The target is an MftR C-terminal domain-containing protein from Thermomonosporaceae. Its binding site is mostly helical, a surface rich in leucine and alanine with aromatic and charged side chains among them. The starting design is a 74-residue minibinder that meets this surface with two helices.

Target sequence: MNDIKTRRLQARGRVPTAVHTALVDQLEQEIERKLLTPLSLLLDEGHAAGAVRLARRQLAADAQMWAAQLLGPDEELAVTLAHRLLAALYADGFEVPLSWWRTPLGRVIARRIGHPSADSVSRTVAGAMLGITRQGVQDLINRGKLARHPDGGVSVASVRERINRTWLQDSHEAAGCGH

Starting binder sequence: MSRRERRRRRLAREFEEFREAAEELLRSLMEAVDELPRSGGPNSPGIREVKELARRADAFAGLIADEFDWRLRR

In silico complex, binder last:
């Protein structure tokens, strides 16, 4: 039940286990696919192959810790880690597919950073970042709940602020309830 | 020697081994880049792909090193 799940999140002041687990799974999958597998293919033997094997053995534990840090209460740690993970996982100029914003990592990036490379986005992209339709974005703009960027798009800063206002308010209420 | 001290020393050894292996990994990647044919010049697609992977591997090694450093300080 969405209502019960929402109350539990607010009452405990912590991230649901399912959200944490999904982020861990994505981090493991992305790191394996984008780093460890290509490095293994390039490096057959020697100490360099040993580093990949060691990193692979550590991956489950590290992904758990990184997910906890990305989702945790320390904003500076989370923002720093988010930037470092983006740098490790994606090439410069990575074009973000719309579906990426619905992934656990995409949601964390939207909250902690906004957009990795833009200050202004289309209403379609803002909708993906917020988890609403393009028309929903336009409705928020019309009501003054999202700001336009000077270039005519949607201000990424305002999208991030809206995401974080909801998160901060939910965390405060949950801590106060002691659930 | 206590269990905590033995575990800490083991983690320190694993950390040093990882750092040494990560440095060798980066060196091997850069040597492979230097050995590539320069038919397309220093920014050919093949060279750019290896350089990009090397940069991402270095960023990832930094993440791992910081995680080990955090564990060693507990």
């Amino acid at each position: 039940m969405n209502d019960i799940k929402t109350r539990r999140l607010q009452a405990r002041g912590r991230v649901p286990t399912a959200v944490h687990t999904a982020l861990v799974d994505q981090l493991e999958q992305e790191i394996e696919r984008k780093l460890l597998t290509p490095l293994s293919l390039l490096l057959d033997e020697g100490h360099a192959a040993g580093a990949v094997r060691l990193a692979r053995r550590q991956l489950a534990a590290d992904a758990q810790m990184w997910a906890a840090q990305l989702l945790g209460p320390d904003e500076e740690l989370a923002v720093t880690l988010a930037h470092r993970l983006l740098a490790a996982l994606y090439a410069d100029g990575f074009e973000v597919p719309l579906s990426w914003w619905r992934t656990p990592l995409g949601r964390v990036i939207a909250r902690r950073i906004g957009h990795p490379s833009a200050d202004s986005v289309s209403r379609t992209v803002a909708g993906a970042m917020l988890g609403i339709t393009r028309q929903g974005v336009q409705d928020l703009i019309n009501r003054g709940k999202l700001a336009r960027h000077p270039d005519g798009g949607v201000s990424v800063a305002s999208v991030r602020e809206r995401i974080n206002r909801t998160w901060l308010q939910d965390s405060h209420e949950a801590a106060g309830c002691g659930h | 020697m206590s269990r905590r001290e033995r575990r800490r020393r083991r983690l320190a050894r694993e950390f040093e081994e990882f750092r040494e292996a990560a440095e060798e990994l980066l060196r091997s990647l850069m040597e492979a880049v230097d050995e590539l044919p320069r038919s397309g010049g220093p920014n050919s697609p093949g060279i750019r792909e290896v350089k990009e992977l090397a940069r991402r591997a270095d960023a990832f090694a930094g993440l791992i090193a910081d995680e080990f450093d955090w564990r060693l300080r507990r």

All structures and binding outcomes here come from computation, not measurement. Each candidate carries mutations in the binder and is compared with the reference, the best design up to that point.

## Candidate 1: F68L

F68L leaves predicted binding about the same. In the starting design, this helix 2 phenylalanine rests against target Q58, whereas leucine finds no lasting partner. Elsewhere, binder A59 picks up target A87. The ring's contact seems to contribute little, and the starting design remains the reference.

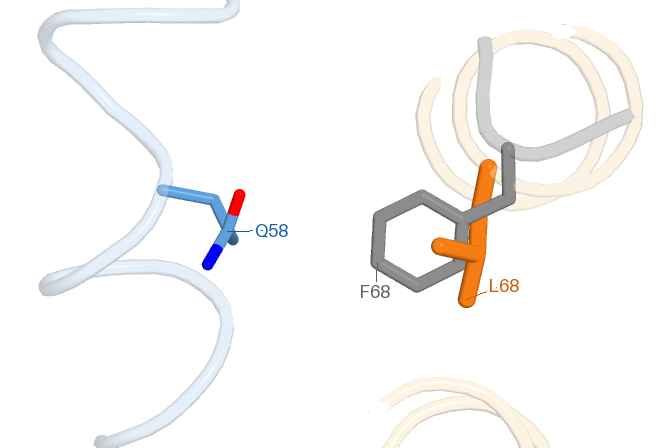
F68L beside target Q58, with the old side chain in gray, the new one in orange and the target in blue. Each close-up shows one of several predicted models, with close polar atoms joined by dashes; only those that persist from model to model count as bonds in the text.

## Candidate 2: L25F and L53W

With L25F and L53W, the design is a much poorer predicted binder. Binder L25 on helix 1 originally touches target L39 and L43, while binder L53 on helix 2 meets target L35, P38 and L39. The mutant cannot be placed reliably on the target. The larger rings may crowd this shared patch, but neither can be blamed alone.

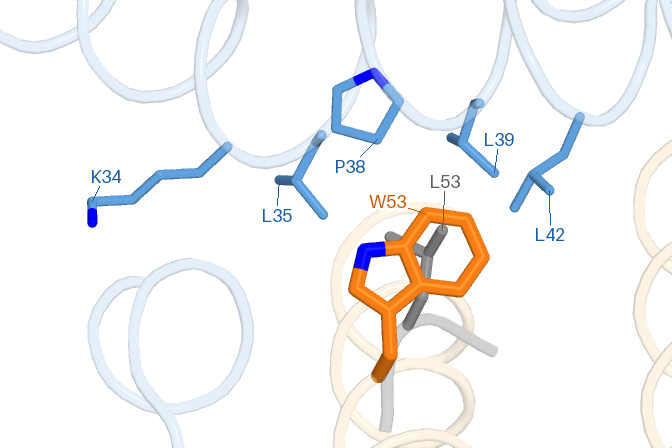
L53W among target K34, L35, P38, L39 and L42.

## Candidate 3: E52D and D66E

Pairing E52D with D66E gives a comparable predicted binder, so neither is kept. The shorter acid at binder position 52 still touches target A91, but loses both a backbone hydrogen bond and a like-charge encounter with target D92, changes that may offset each other. The longer acid at position 66 preserves the salt bridge to target R84. Binder R71 loses its bridge to target D62.

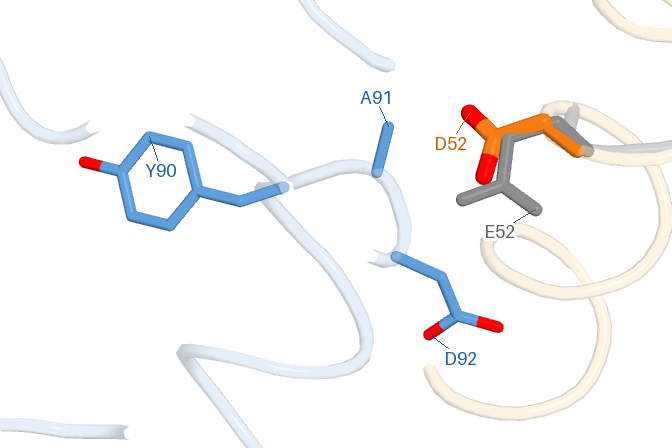
E52D near target Y90, A91 and D92.

## Candidate 4: R56W

R56W makes a far poorer predicted binder. The helix 2 arginine hydrogen-bonds to the backbone of target K34 and lies against target A88, L89 and Y90. With tryptophan, no dependable binding arrangement emerges. A rigid ring probably cannot reproduce arginine's combination of flexible reach and hydrogen-bond donors.

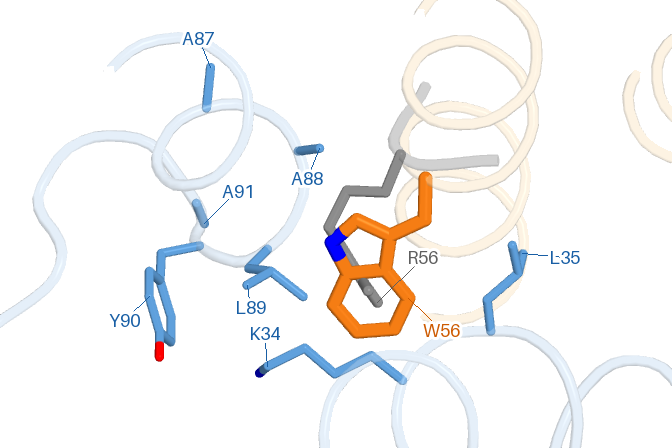
R56W with target K34, L35 and the stretch from A87 to A91.

## Candidate 5: F60A and E67R

The candidate carrying F60A and E67R, both on helix 2, is a poorer predicted binder. Binder F60 sits against target I31, L35 and W66, while alanine only grazes target L35 and A88. Arginine at position 67 replaces a like-charge approach to target D62 with a salt bridge, although binder R71 loses its own bridge there and binder I64 leaves target W66. Lost hydrophobic packing plausibly outweighs the improved charge match, but the mutations are not tested separately.

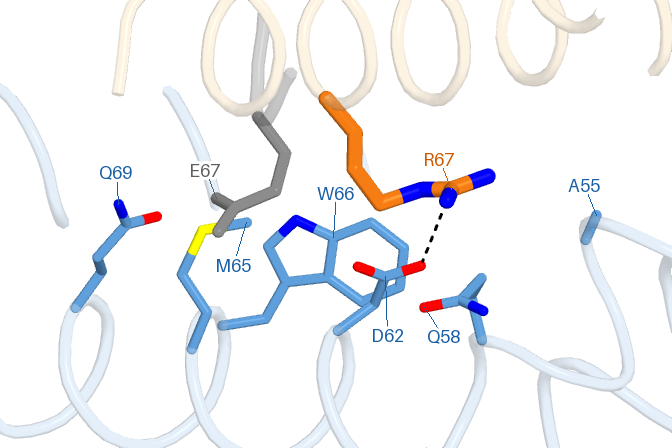
E67R with target D62, M65, W66 and Q69.

## Candidate 6: L53D

L53D yields a much poorer predicted binder. The leucine's contacts with target L35, P38 and L39 are nonpolar, and the aspartate variant has no trustworthy placement. These neighbours offer a carboxylate little to replace the water it would shed, which likely explains the loss.

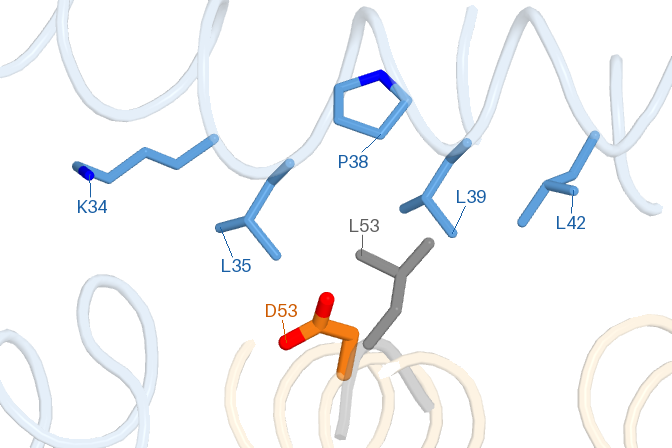
L53D overlaid on the earlier design's pose, near target L35, P38 and L39.

## Candidate 7: L25I

L25I produces a better predicted binder. The helix 1 residue keeps target L39 and trades target L43 for A51 and V52. Nearby, binder S28 and L29 take up target L43, and binder E24 gains target A51. On helix 2, binder R56 loses its links to target K34 and Y90, and binder A57 leaves target L39. Isoleucine branches closer to the backbone, which may seat helix 1 more snugly. This candidate becomes the reference.

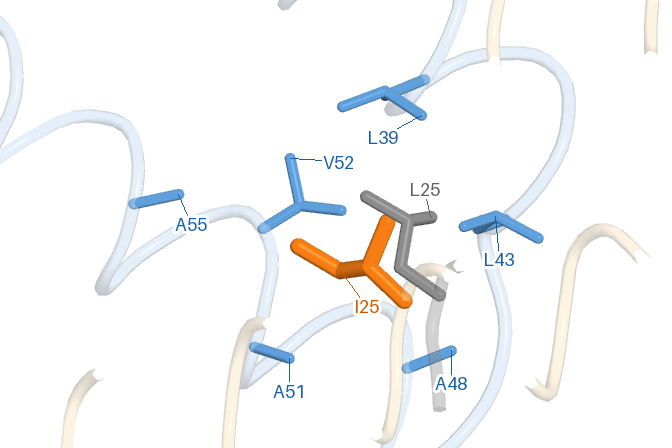
L25I among target L39, L43, A51 and V52.

## Candidate 8: L53F

Adding L53F gives a poorer predicted binder than the new reference. The ring keeps target P38 and L39 but touches L42 in place of L35. The binder shifts, and its A21 and E24 both lose target A51. Hydrophobicity alone seems insufficient here, since the extra bulk may disturb the seating of the other helix.

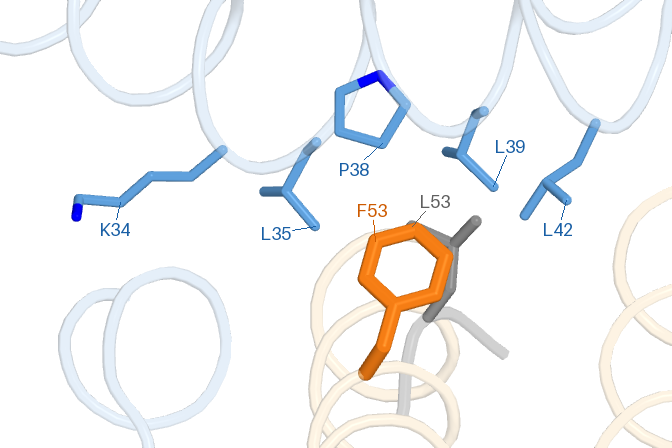
L53F beside target L35, P38, L39 and L42.

## Candidate 9: E24W and I64Q

Together, E24W and I64Q make a poorer predicted binder. Binder E24 lies along target H47, A48 and A51, but tryptophan holds no consistent contact. Binder I64 touches target Q58, L59 and W66; glutamine keeps W66 and hydrogen-bonds to target D62 and the backbone of A55. Binder I25 also loses target L39 and A51. The new hydrogen bonds apparently do not repay the lost packing, though each mutation's share is unknown.

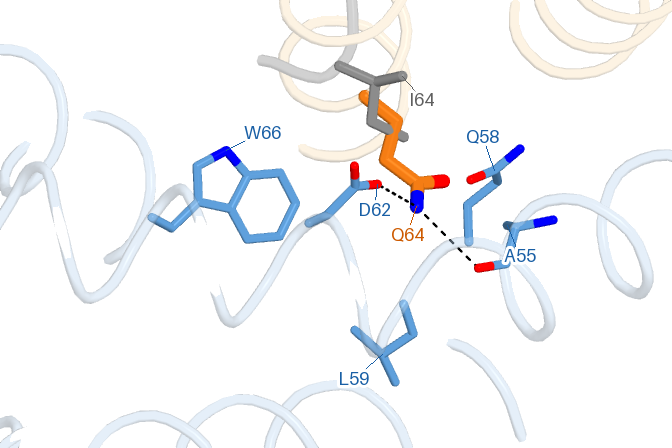
I64Q with target A55, Q58, L59, D62 and W66.

## Candidate 10: L29K and D66I

The L29K and D66I candidate is a far poorer predicted binder. Binder L29 spans target L39, L42 and L43, of which lysine retains only L42. Isoleucine at position 66 touches target T80 and R84 but cannot form the aspartate's salt bridge, and the binder moves on the site. Either the added charge beside leucines or the missing charge pair could be responsible.

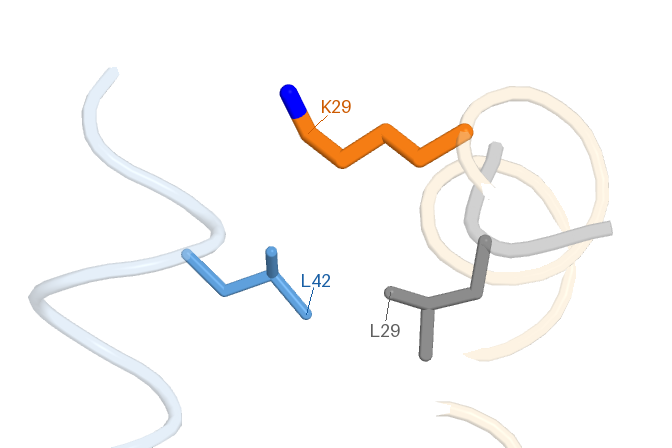
L29K near target L42, with the old binder superimposed on the new pose.

## Candidate 11: L53I

L53I results in a much poorer predicted binder. Isoleucine contacts target L39 and L42, giving up L35 and P38, and binder F60 loses target A88 and L89. Because leucine and isoleucine are isomers, shape is the likely cause. The same substitution that helps at binder position 25 does not transfer to this one.

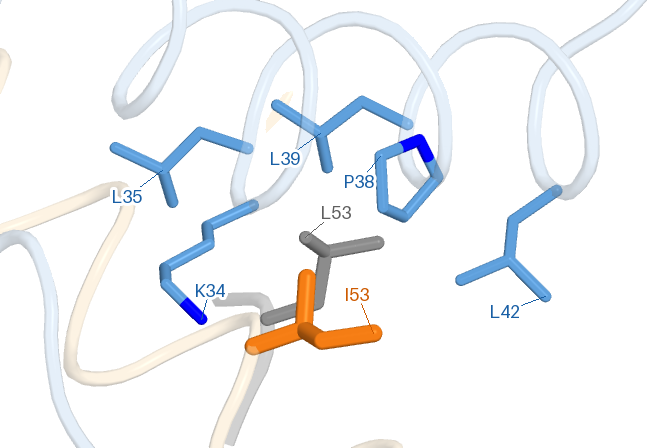
L53I among target L35, P38, L39 and L42.

## Candidate 12: E24I and S28G

Combining E24I with S28G gives a better predicted binder. Isoleucine meets the same target residues as the glutamate, H47, A48 and A51, while glycine only brushes target L43, where serine made fuller contact. Binder R56 gains hydrogen bonds to the backbone of target K34 and A88. A nonpolar side chain may suit the alanines better, and glycine may let helix 1 settle closer, but their effects cannot be separated. Both mutations join L25I in the reference.

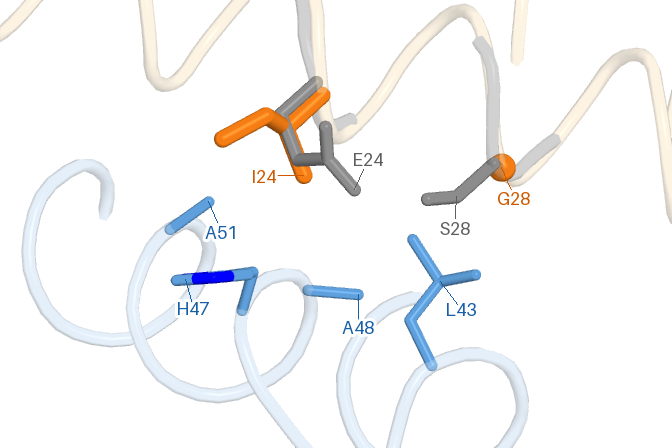
E24I and S28G with target L43, H47, A48 and A51.

## Candidate 13: L53F and R71Q

L53F with R71Q is a much poorer predicted binder. Phenylalanine again exchanges target L35 for L42, while on helix 1 binder F18 loses target L54 and binder I24 loses target A48 and A51. Binder R71 only skims target Q58, and glutamine has no persistent partner. The resemblance to candidate 8 points toward L53F, without clearing R71Q.

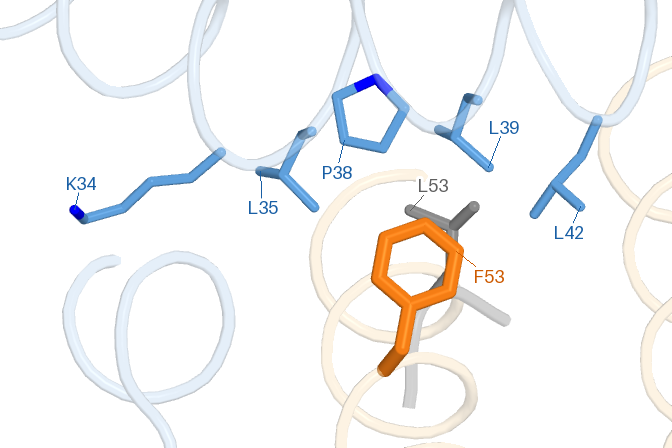
L53F with target K34, L35, P38, L39 and L42.

## Candidate 14: L63A

L63A alone makes a far poorer predicted binder. This helix 2 leucine lies against target W66 and R84, and with alanine the complex cannot be modelled with confidence. A methyl group is probably too short to fill the space between the tryptophan ring and the arginine's aliphatic stem.

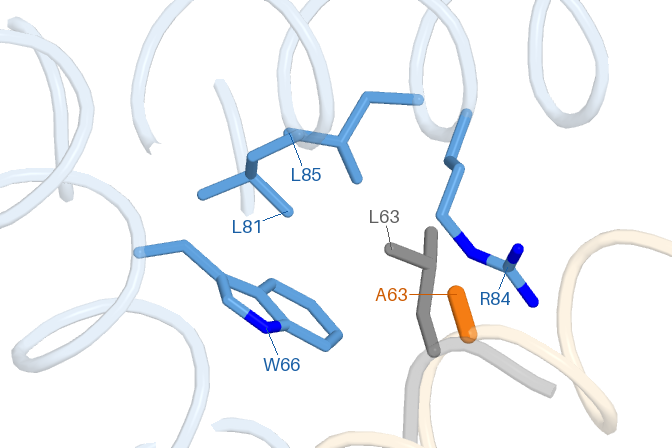
L63A beside target W66, L81, R84 and L85.

## Candidate 15: L63A and D66A

With L63A and D66A, the design is again a far poorer predicted binder. It lacks both the leucine beside target W66 and the acid that pairs with target R84, and its placement is uncertain. Since L63A already has this effect alone, the result says little about D66A.

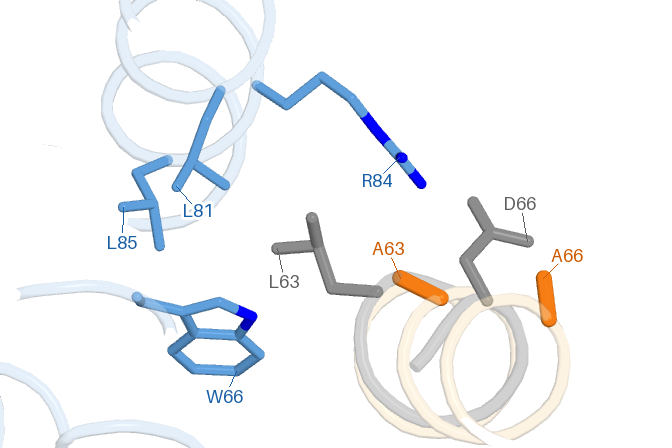
L63A and D66A overlaid on the earlier design's pose, with target W66, L81, R84 and L85.

## Candidate 16: A32K

A32K gives neither a better nor a poorer predicted binder. The helix 1 alanine touches target L42, whereas lysine makes only glancing contact with target L42 and L43. This position probably lies at the rim, where a charge can stay in water. The reference keeps alanine.

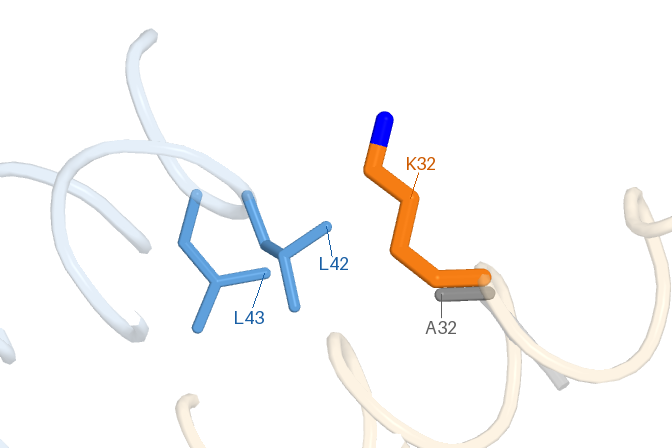
A32K near target L42 and L43.

## Candidate 17: K51R and L53F

K51R plus L53F makes a much poorer predicted binder. Neither lysine nor arginine at binder position 51 engages the target consistently. Phenylalanine once more swaps target L35 for L42, and binder I24 loses target H47, A48 and A51. The recurring loss of helix 1 contacts suggests L53F is the main cause, although K51R is not tested alone.

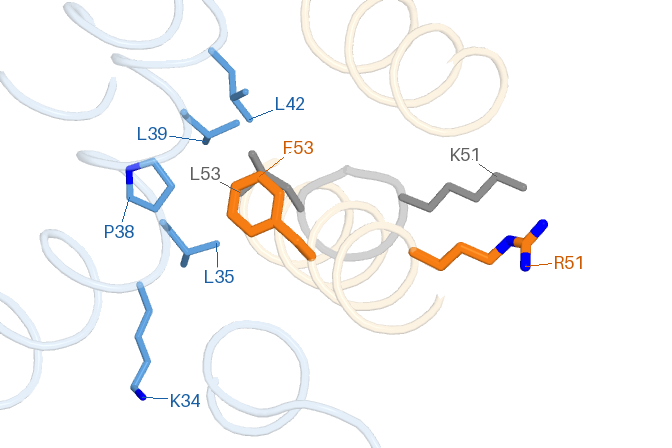
L53F and K51R with target L35, P38, L39 and L42.

## The final design and what the target wants

The best design is candidate 12, which carries E24I, L25I and S28G. It is a far better predicted binder than the starting design, and its interface is modelled with confidence.

Final binder sequence: MSRRERRRRRLAREFEEFREAAEIILRGLMEAVDELPRSGGPNSPGIREVKELARRADAFAGLIADEFDWRLRR

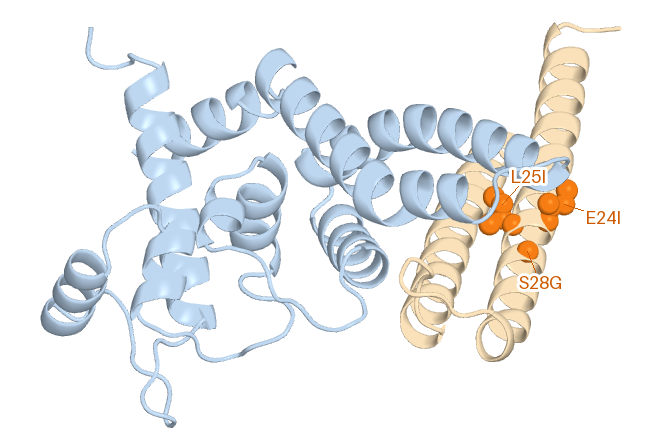
The whole final complex, with the target in pale blue, the binder in pale orange and side chains that differ from the start as orange spheres.

On helix 1, where all the retained mutations lie, the predictions favor compact nonpolar side chains. Binder I25 reaches target L39, L43, A51 and V52, and binder L29 shares the leucine patch. Binder I24, favored together with G28, covers target H47, A48 and A51, while binder F18 and A21 extend the interface to target L54.

On helix 2, the predictions favor keeping the original core. Single mutations support leucine at position 53 against target L35, P38 and L39, arginine at 56 to bond with the backbone of target K34, A88 and L89, and leucine at 63 against target W66 and R84. Paired mutations give less direct support for an aromatic ring at 60, a hydrophobic residue at 64 and an acid at 66 facing target R84. Binder positions 32, 52 and 68 tolerate the substitutions tried.

The predictions argue against adding bulk, charge or different branching at binder position 53, putting tryptophan at 56, or trimming the core to alanine. They also suggest that a new hydrogen bond or salt bridge is a poor trade on this target when it comes at the cost of hydrophobic packing.